Interviewer: The target is the AraC-like ligand binding domain from Sphingobacterium thalpophilum.

Target sequence: MSAATFFEMKTLIQKIHVEEHCSFACRRYSTPNFETAWHRHPECELIVMTEGNGTALIGDYIGDYQKGDVFFLGSNLPHWFRKSRHDAVGSAIVVHFLKDFWGADLLALPEMHTIATLVKNDNVGIRLHGQLAQEISRLVRRIENAEGVARLMQLLKYSTPQKLDNCVNV

Starting minibinder: MLTDKEAGIFIEAKGQEFFANGFDKDDKEMMKKLNSVLSRVGSEKNAAKLKKMFMALVKAIEEKADEKTIQKLFKEIDDFIEEAD

This is the structural model for those sequences.
Amino acid sequence: MSAATFFEMKTLIQKIHVEEHCSFACRRYSTPNFETAWHRHPECELIVMTEGNGTALIGDYIGDYQKGDVFFLGSNLPHWFRKSRHDAVGSAIVVHFLKDFWGADLLALPEMHTIATLVKNDNVGIRLHGQLAQEISRLVRRIENAEGVARLMQLLKYSTPQKLDNCVNV
Amino acid sequence: MLTDKEAGIFIEAKGQEFFANGFDKDDKEMMKKLNSVLSRVGSEKNAAKLKKMFMALVKAIEEKADEKTIQKLFKEIDDFIEEAD
């Protein structure tokens, strides 16, 4: 464990940077910058595991993750995705947005009920499986490659009501 | 049952949380969670080793040991995780 890594561990809260012309963050993280410490932040997190396997600690839940896994983490839910030492690279695309990003009027629309319920609860951790995970993974990749209003609309598509059959228990 | 790796990761995370926040007014709840996790480790020897390392870390943080001492104690837990991985 390096001195720089130790210094970062003294701060449990991670500050999320949002680009000047954007309203939410979408960044690719790779080794050595991939999830090296237990932390939390006020932003909700949508994370797509693009490379590597490891252990996910989310709140009090502990289990494995693998390439292709997708998680949603509610506001301020502490988490740590620790790469296995047997993988040279760990990588993920991570979307961060404040739970009030949507605005009260948008969240009040009947069509937004599912996402409104999801972001309302700070202790929500969900692992997505199967086709849903694949669809959300493609959506996140489109966010990564989009700009302006098109980028914003991709995130709105995530809020479309969908069946969430499997969760990471918290 | 938890693997040694999983238990080590949990212990390190709780150590990091304690280091960042200092004393939590719910120390009994933390110790309850710790003991629950350790009771699910298949190796009684390794569960005892993890507990010893965690308590040494907590003691050092409470006593405001220097950064190098605390780094060494965290590294011991991290090395345990890497060996178990």

Every structure and binding effect discussed here is inferred by computation, not measured.

What does the binder mutation I9A do?

Designer: It underperforms in silico. In the binder's first helix, I9 rests against the target's strand residues T55, L57, W80 and R82. Alanine keeps L57 and W80 but loses T55 and R82, so the smaller side chain probably covers this patch less well here. The starting sequence remains the working design.

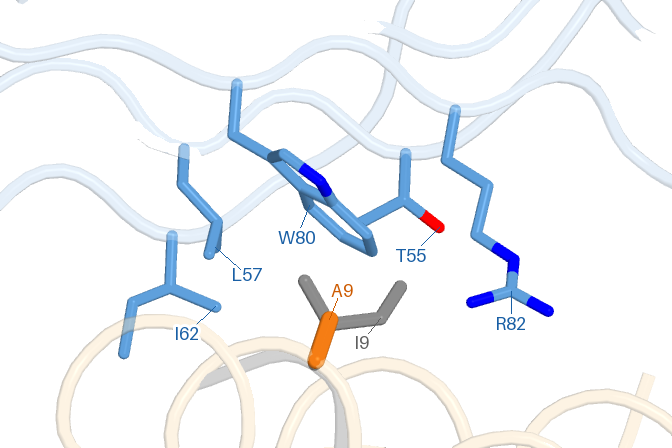
I9A near target T55, L57, W80 and R82, with the old side chain gray, the new one orange and target residues blue. The close-ups each come from a single predicted structure, whose polar contacts are dashed; the text follows the consensus of the predictions, so the two can differ.

Interviewer: What about Q71R with D85E?

Designer: Predicted binding is about the same, so neither is kept. Position 71, in the binder's fourth helix, still touches target F6, and the terminal glutamate reproduces aspartate's contacts with target S84, R85 and H86. Binder E82 loses its salt bridge to target R82, at no evident net cost.

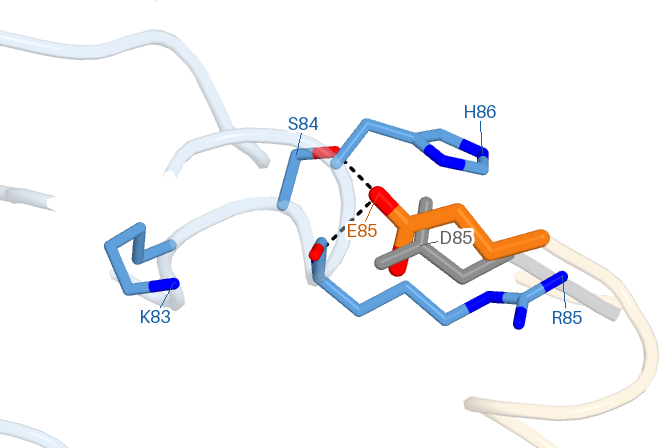
D85E beside target S84, R85 and H86.

Interviewer: And E67L with E82W, both in the fourth helix?

Designer: The modelled interface deteriorates. Leucine preserves the contact with target F6. Tryptophan lies against target R82, K83, R85 and H86, but gives up glutamate's salt bridge and backbone hydrogen bond, while binder D85 loses its hold on target S84. Added bulk may not repay those polar losses, though either mutation could be responsible.

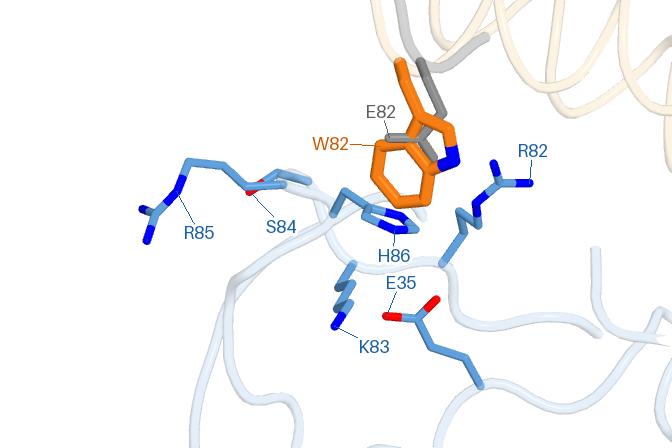
E82W among target R82, K83, R85 and H86.

Interviewer: How does E17H with K33I fare?

Designer: This variant is far less likely to bind, by the model, and has no reliable placement. Binder E17 normally hydrogen-bonds to target W38 and pairs with target R40, while K33, in the second helix, pairs with target D60. Removing both charges plausibly costs important anchors, but their shares cannot be separated.

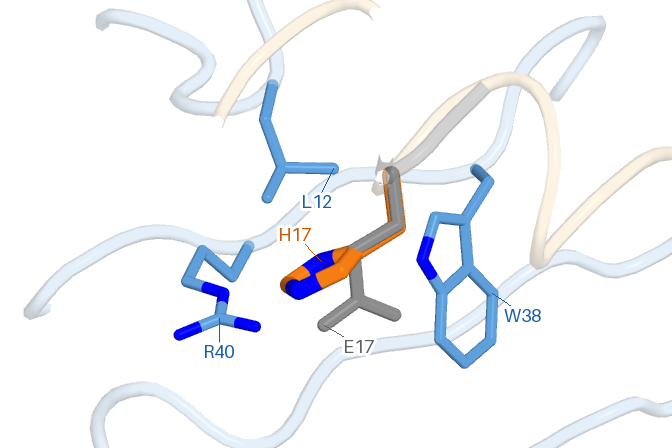
E17H overlaid on the earlier design's pose, near target L12, W38 and R40.

Interviewer: What happens with E12Q and E82I?

Designer: Predicted binding is much weaker. Q12 still touches target W80 and I82 retains a backbone hydrogen bond to target R85, but neither can form the glutamates' salt bridges to target R82. Binder Q16 also loses its hydrogen bond to the backbone of target W38. Together, this suggests the arginine needs acidic partners.

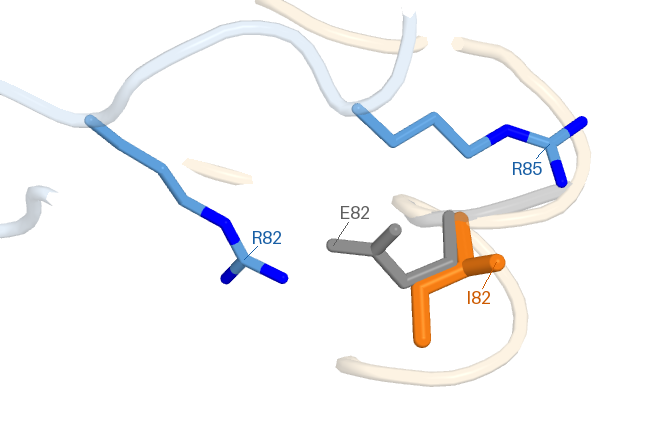
E82I beside target R82 and R85.

Interviewer: How about E6A with A20S, in the first helix?

Designer: They underperform severely in silico, leaving no trustworthy pose. In the working design, E6 lies against target I62, and A20 against target K10 and L12. Shortening the former may remove useful packing, and serine may be too polar beside leucine, but this pair cannot tell us which matters.

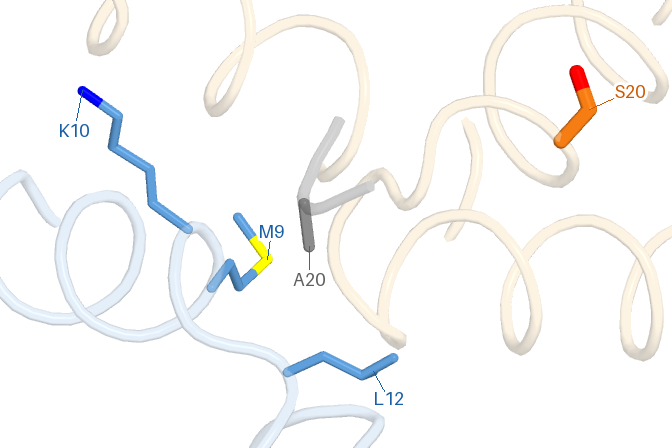
A20S superimposed on the earlier design's pose, near target M9, K10 and L12.

Interviewer: What comes of I9P with F19Y?

Designer: The pair is predicted to weaken binding greatly, and the model cannot settle on an arrangement. Proline lacks the backbone hydrogen a helix needs, so it could distort the segment facing target L57 and W80. Tyrosine adds a hydroxyl where F19 meets target F6 and K10, which may also contribute.

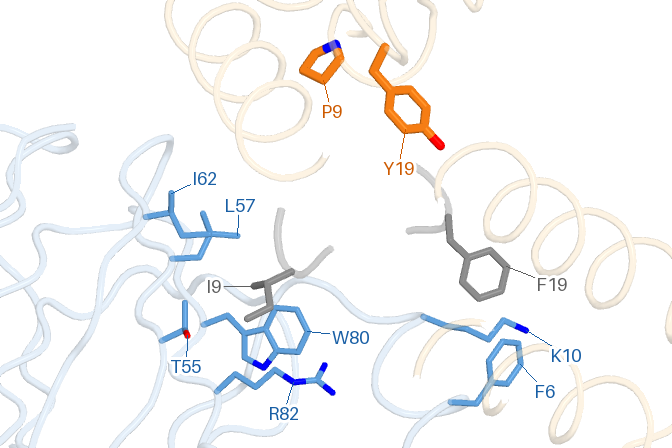
I9P and F19Y placed on the earlier design's pose, with target F6, K10, L57 and W80.

Interviewer: And A13S on its own?

Designer: The modelled interface deteriorates sharply, with no dependable pose. Binder A13 nestles against target W38 and W80. A methyl group suits those aromatic rings, whereas a hydroxyl would probably be buried without a good partner.

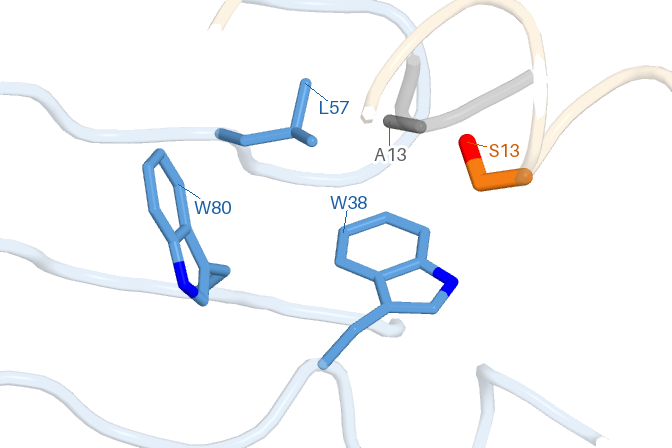
A13S near target W38, L57 and W80.

Interviewer: What does E6Q do?

Designer: It outperforms the starting design in silico. Glutamine keeps the packing against target I62 and adds a hydrogen bond to target D64, while binder V37 also comes to touch I62. A neutral amide can donate a hydrogen bond to aspartate, which glutamate would tend to repel, and that likely explains the gain. Q6 enters the working design.

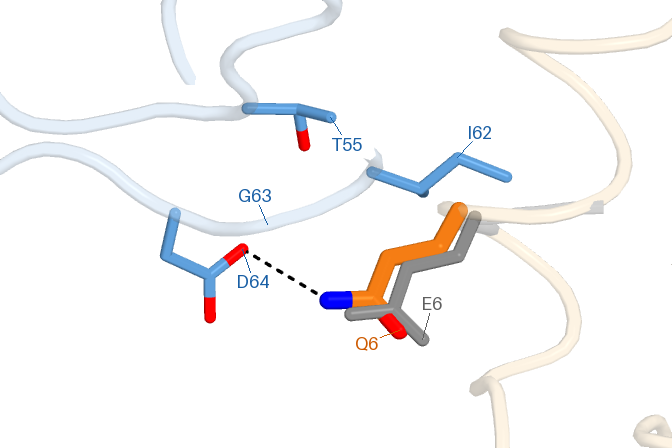
E6Q beside target I62 and D64.

Interviewer: From there, what about A20F?

Designer: Binding becomes far less likely, by the model, which finds no convincing placement. Binder A20 sits against target L12, probably with too little room for a ring. The earlier serine variant fits a preference for something small and nonpolar, although it carries another mutation.

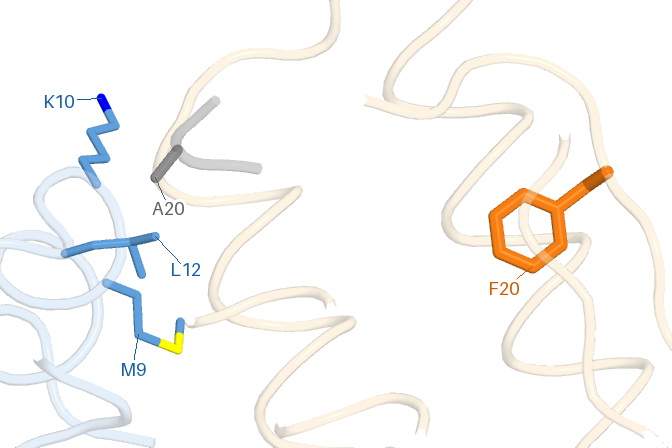
A20F overlaid on the earlier design's pose, near target M9, K10 and L12.

Interviewer: And K5M together with E82W?

Designer: Predicted binding is weaker. In the first helix, K5 only grazes target T55 and S84, whereas methionine settles against S84. Binder K14 gains a salt bridge to target D60. Yet tryptophan again trades away the salt bridge to target R82 for packing. That recurring loss is a plausible cause, though E82W never appears alone.

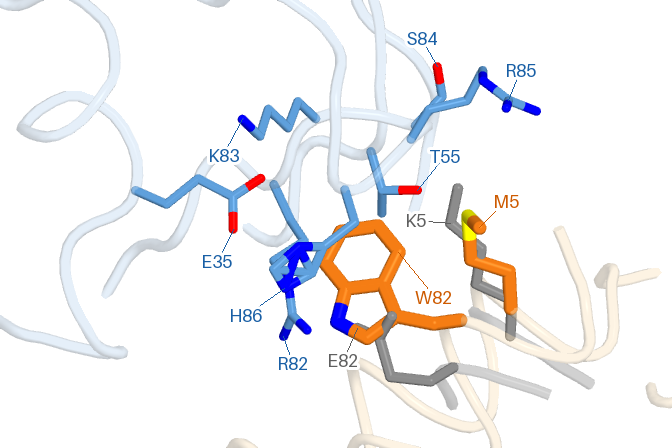
E82W and K5M with target T55, R82, S84, R85 and H86.

Interviewer: What is the effect of D78Q?

Designer: It is predicted to weaken binding. D78, in the fourth helix, forms a salt bridge with target R82, while glutamine merely brushes target M1. Binder E82 loses its bridge to that arginine too, hinting that these acids work as a network.

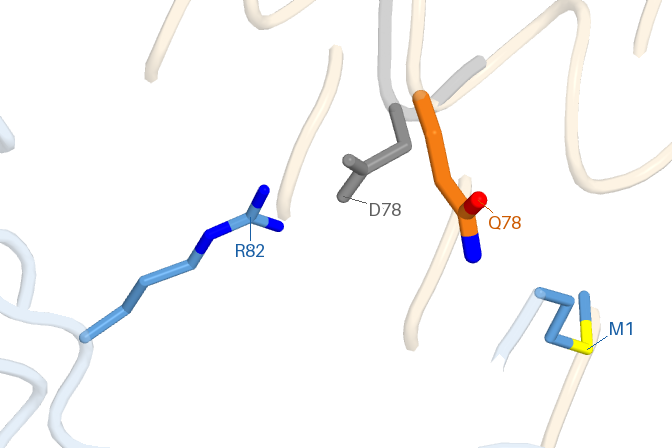
D78Q near target M1 and R82.

Interviewer: How does L2E turn out?

Designer: It underperforms badly in silico, with no credible pose. L2, in the binder's opening loop, leans on target I62. Glutamate replaces that hydrophobic contact with a charge, probably unwelcome on a stretch of target that also carries D60 and D64.

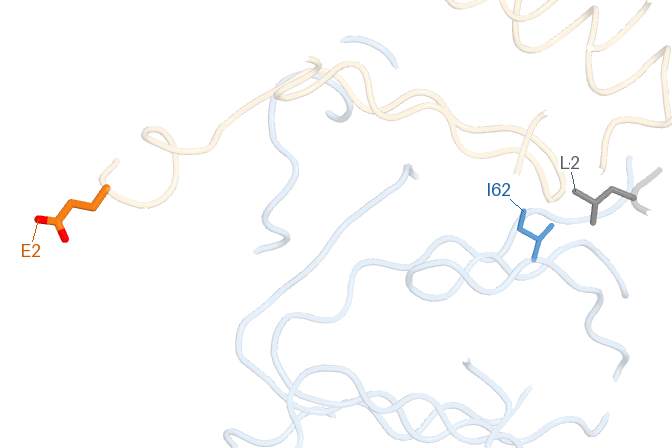
L2E set on the earlier design's pose, beside target I62.

Interviewer: What about E12K?

Designer: The modelled interface deteriorates greatly. Binder E12 lies against target W80 and pairs with target R82, but lysine finds no lasting contact. Binder I9 slips off target L57 and R82, and Q16 loses its backbone bond to target W38, despite some gains elsewhere. As with the E12Q variant, the missing negative charge is a likely cause.

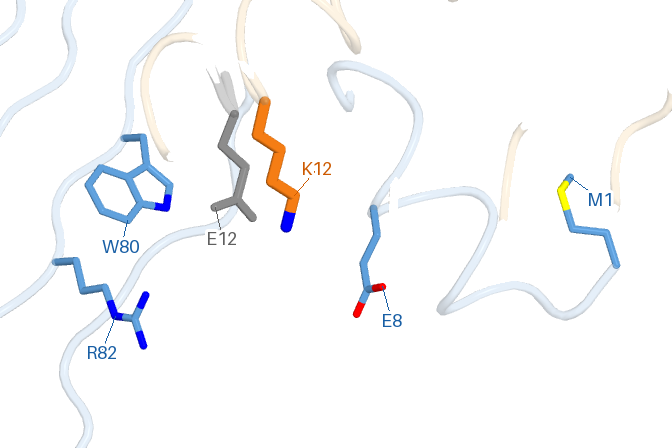
E12K near target W80 and R82.

Interviewer: And D78Y?

Designer: This variant is less likely to bind, by the model. Tyrosine only skims target R82 and H86, so its ring apparently offers too little to replace aspartate's salt bridge.

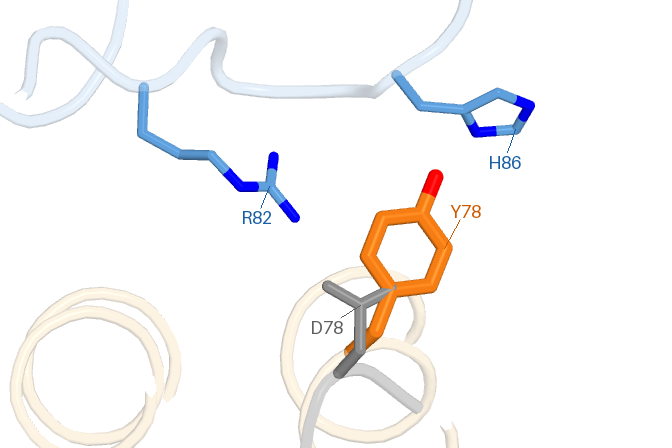
D78Y beside target R82 and H86.

Interviewer: What happens when I9A is combined with I81V?

Designer: Predicted binding is stronger, and both join Q6 in the working design. A9 touches only target T55, while V81, in the fourth helix, keeps isoleucine's contact with target R82. Binder K14 gains a salt bridge to target D60, and D78 a hydrogen bond to target H86. Against that, binder A13 leaves target W80, I70 leaves target F6, and K5 approaches the like-charged target R82.

Interviewer: How does that square with I9A alone?

Designer: The contacts don't fully explain it. Trimming both side chains may let the helices seat differently, but Q6 is also present now, so I81V cannot take sole credit. Position 9 seems to depend on its context.

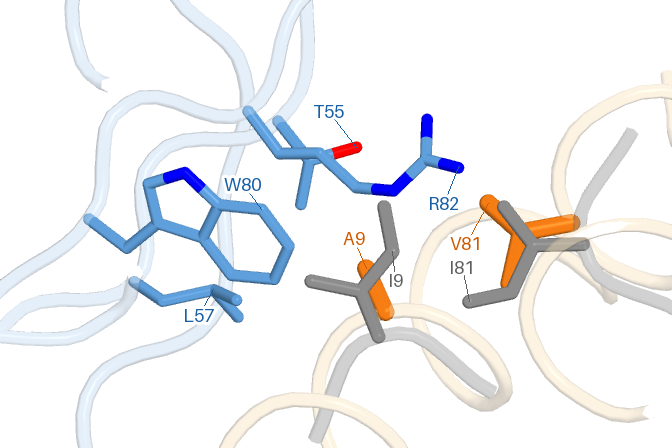
I9A and I81V with target T55, L57, W80 and R82.

Interviewer: What does D78R do?

Designer: It is predicted to weaken binding substantially. Aspartate engages target R82 and H86, whereas arginine loses both and just grazes target F6. The binder shifts, bringing K75 onto target F6 and separating K14 from target D60. Repulsion from target R82 probably compounds the lost salt bridge, so D78 stays.

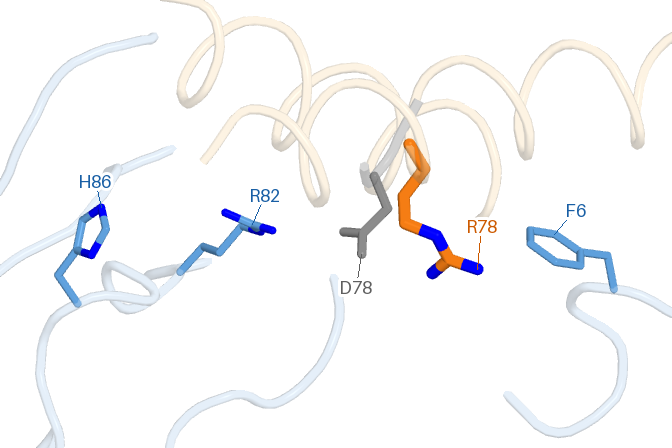
D78R with target F6, R82 and H86.

Interviewer: Which design is best overall?

Designer: The one carrying E6Q, I9A and I81V. It far outperforms the start in silico, and its interface is predicted with confidence.

Final sequence: MLTDKQAGAFIEAKGQEFFANGFDKDDKEMMKKLNSVLSRVGSEKNAAKLKKMFMALVKAIEEKADEKTIQKLFKEIDDFVEEAD

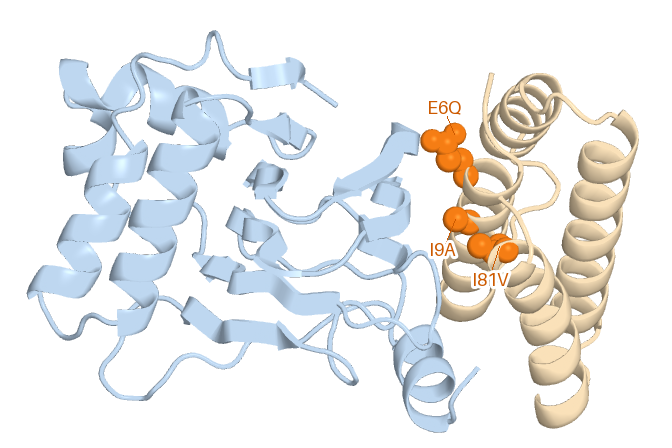
The final complex, with the target pale blue, the binder pale orange and side chains differing from the start as orange spheres.

Interviewer: So what does this target want from a binder?

Designer: The predictions favor acids around target R82: binder E12, D78 and, less certainly, E82. Near target I62 and D64, they favor hydrophobic L2 and a neutral hydrogen-bond donor, Q6. Binder positions 13 and 20 appear to need small nonpolar side chains against target W38 and L12. Alanine at 9 is favored in the company of V81 and Q6.

The modelled interface also uses binder Q16 and E17 to hydrogen-bond with target W38, K14 and K33 to pair with target D60, and F19 and F74 to pack around target M9, though none is changed in isolation.

The predictions argue against neutralizing or reversing the acids at binder positions 12 and 78, putting an acid at 2, a hydroxyl at 13 or a ring at 20, and probably against proline within the first helix.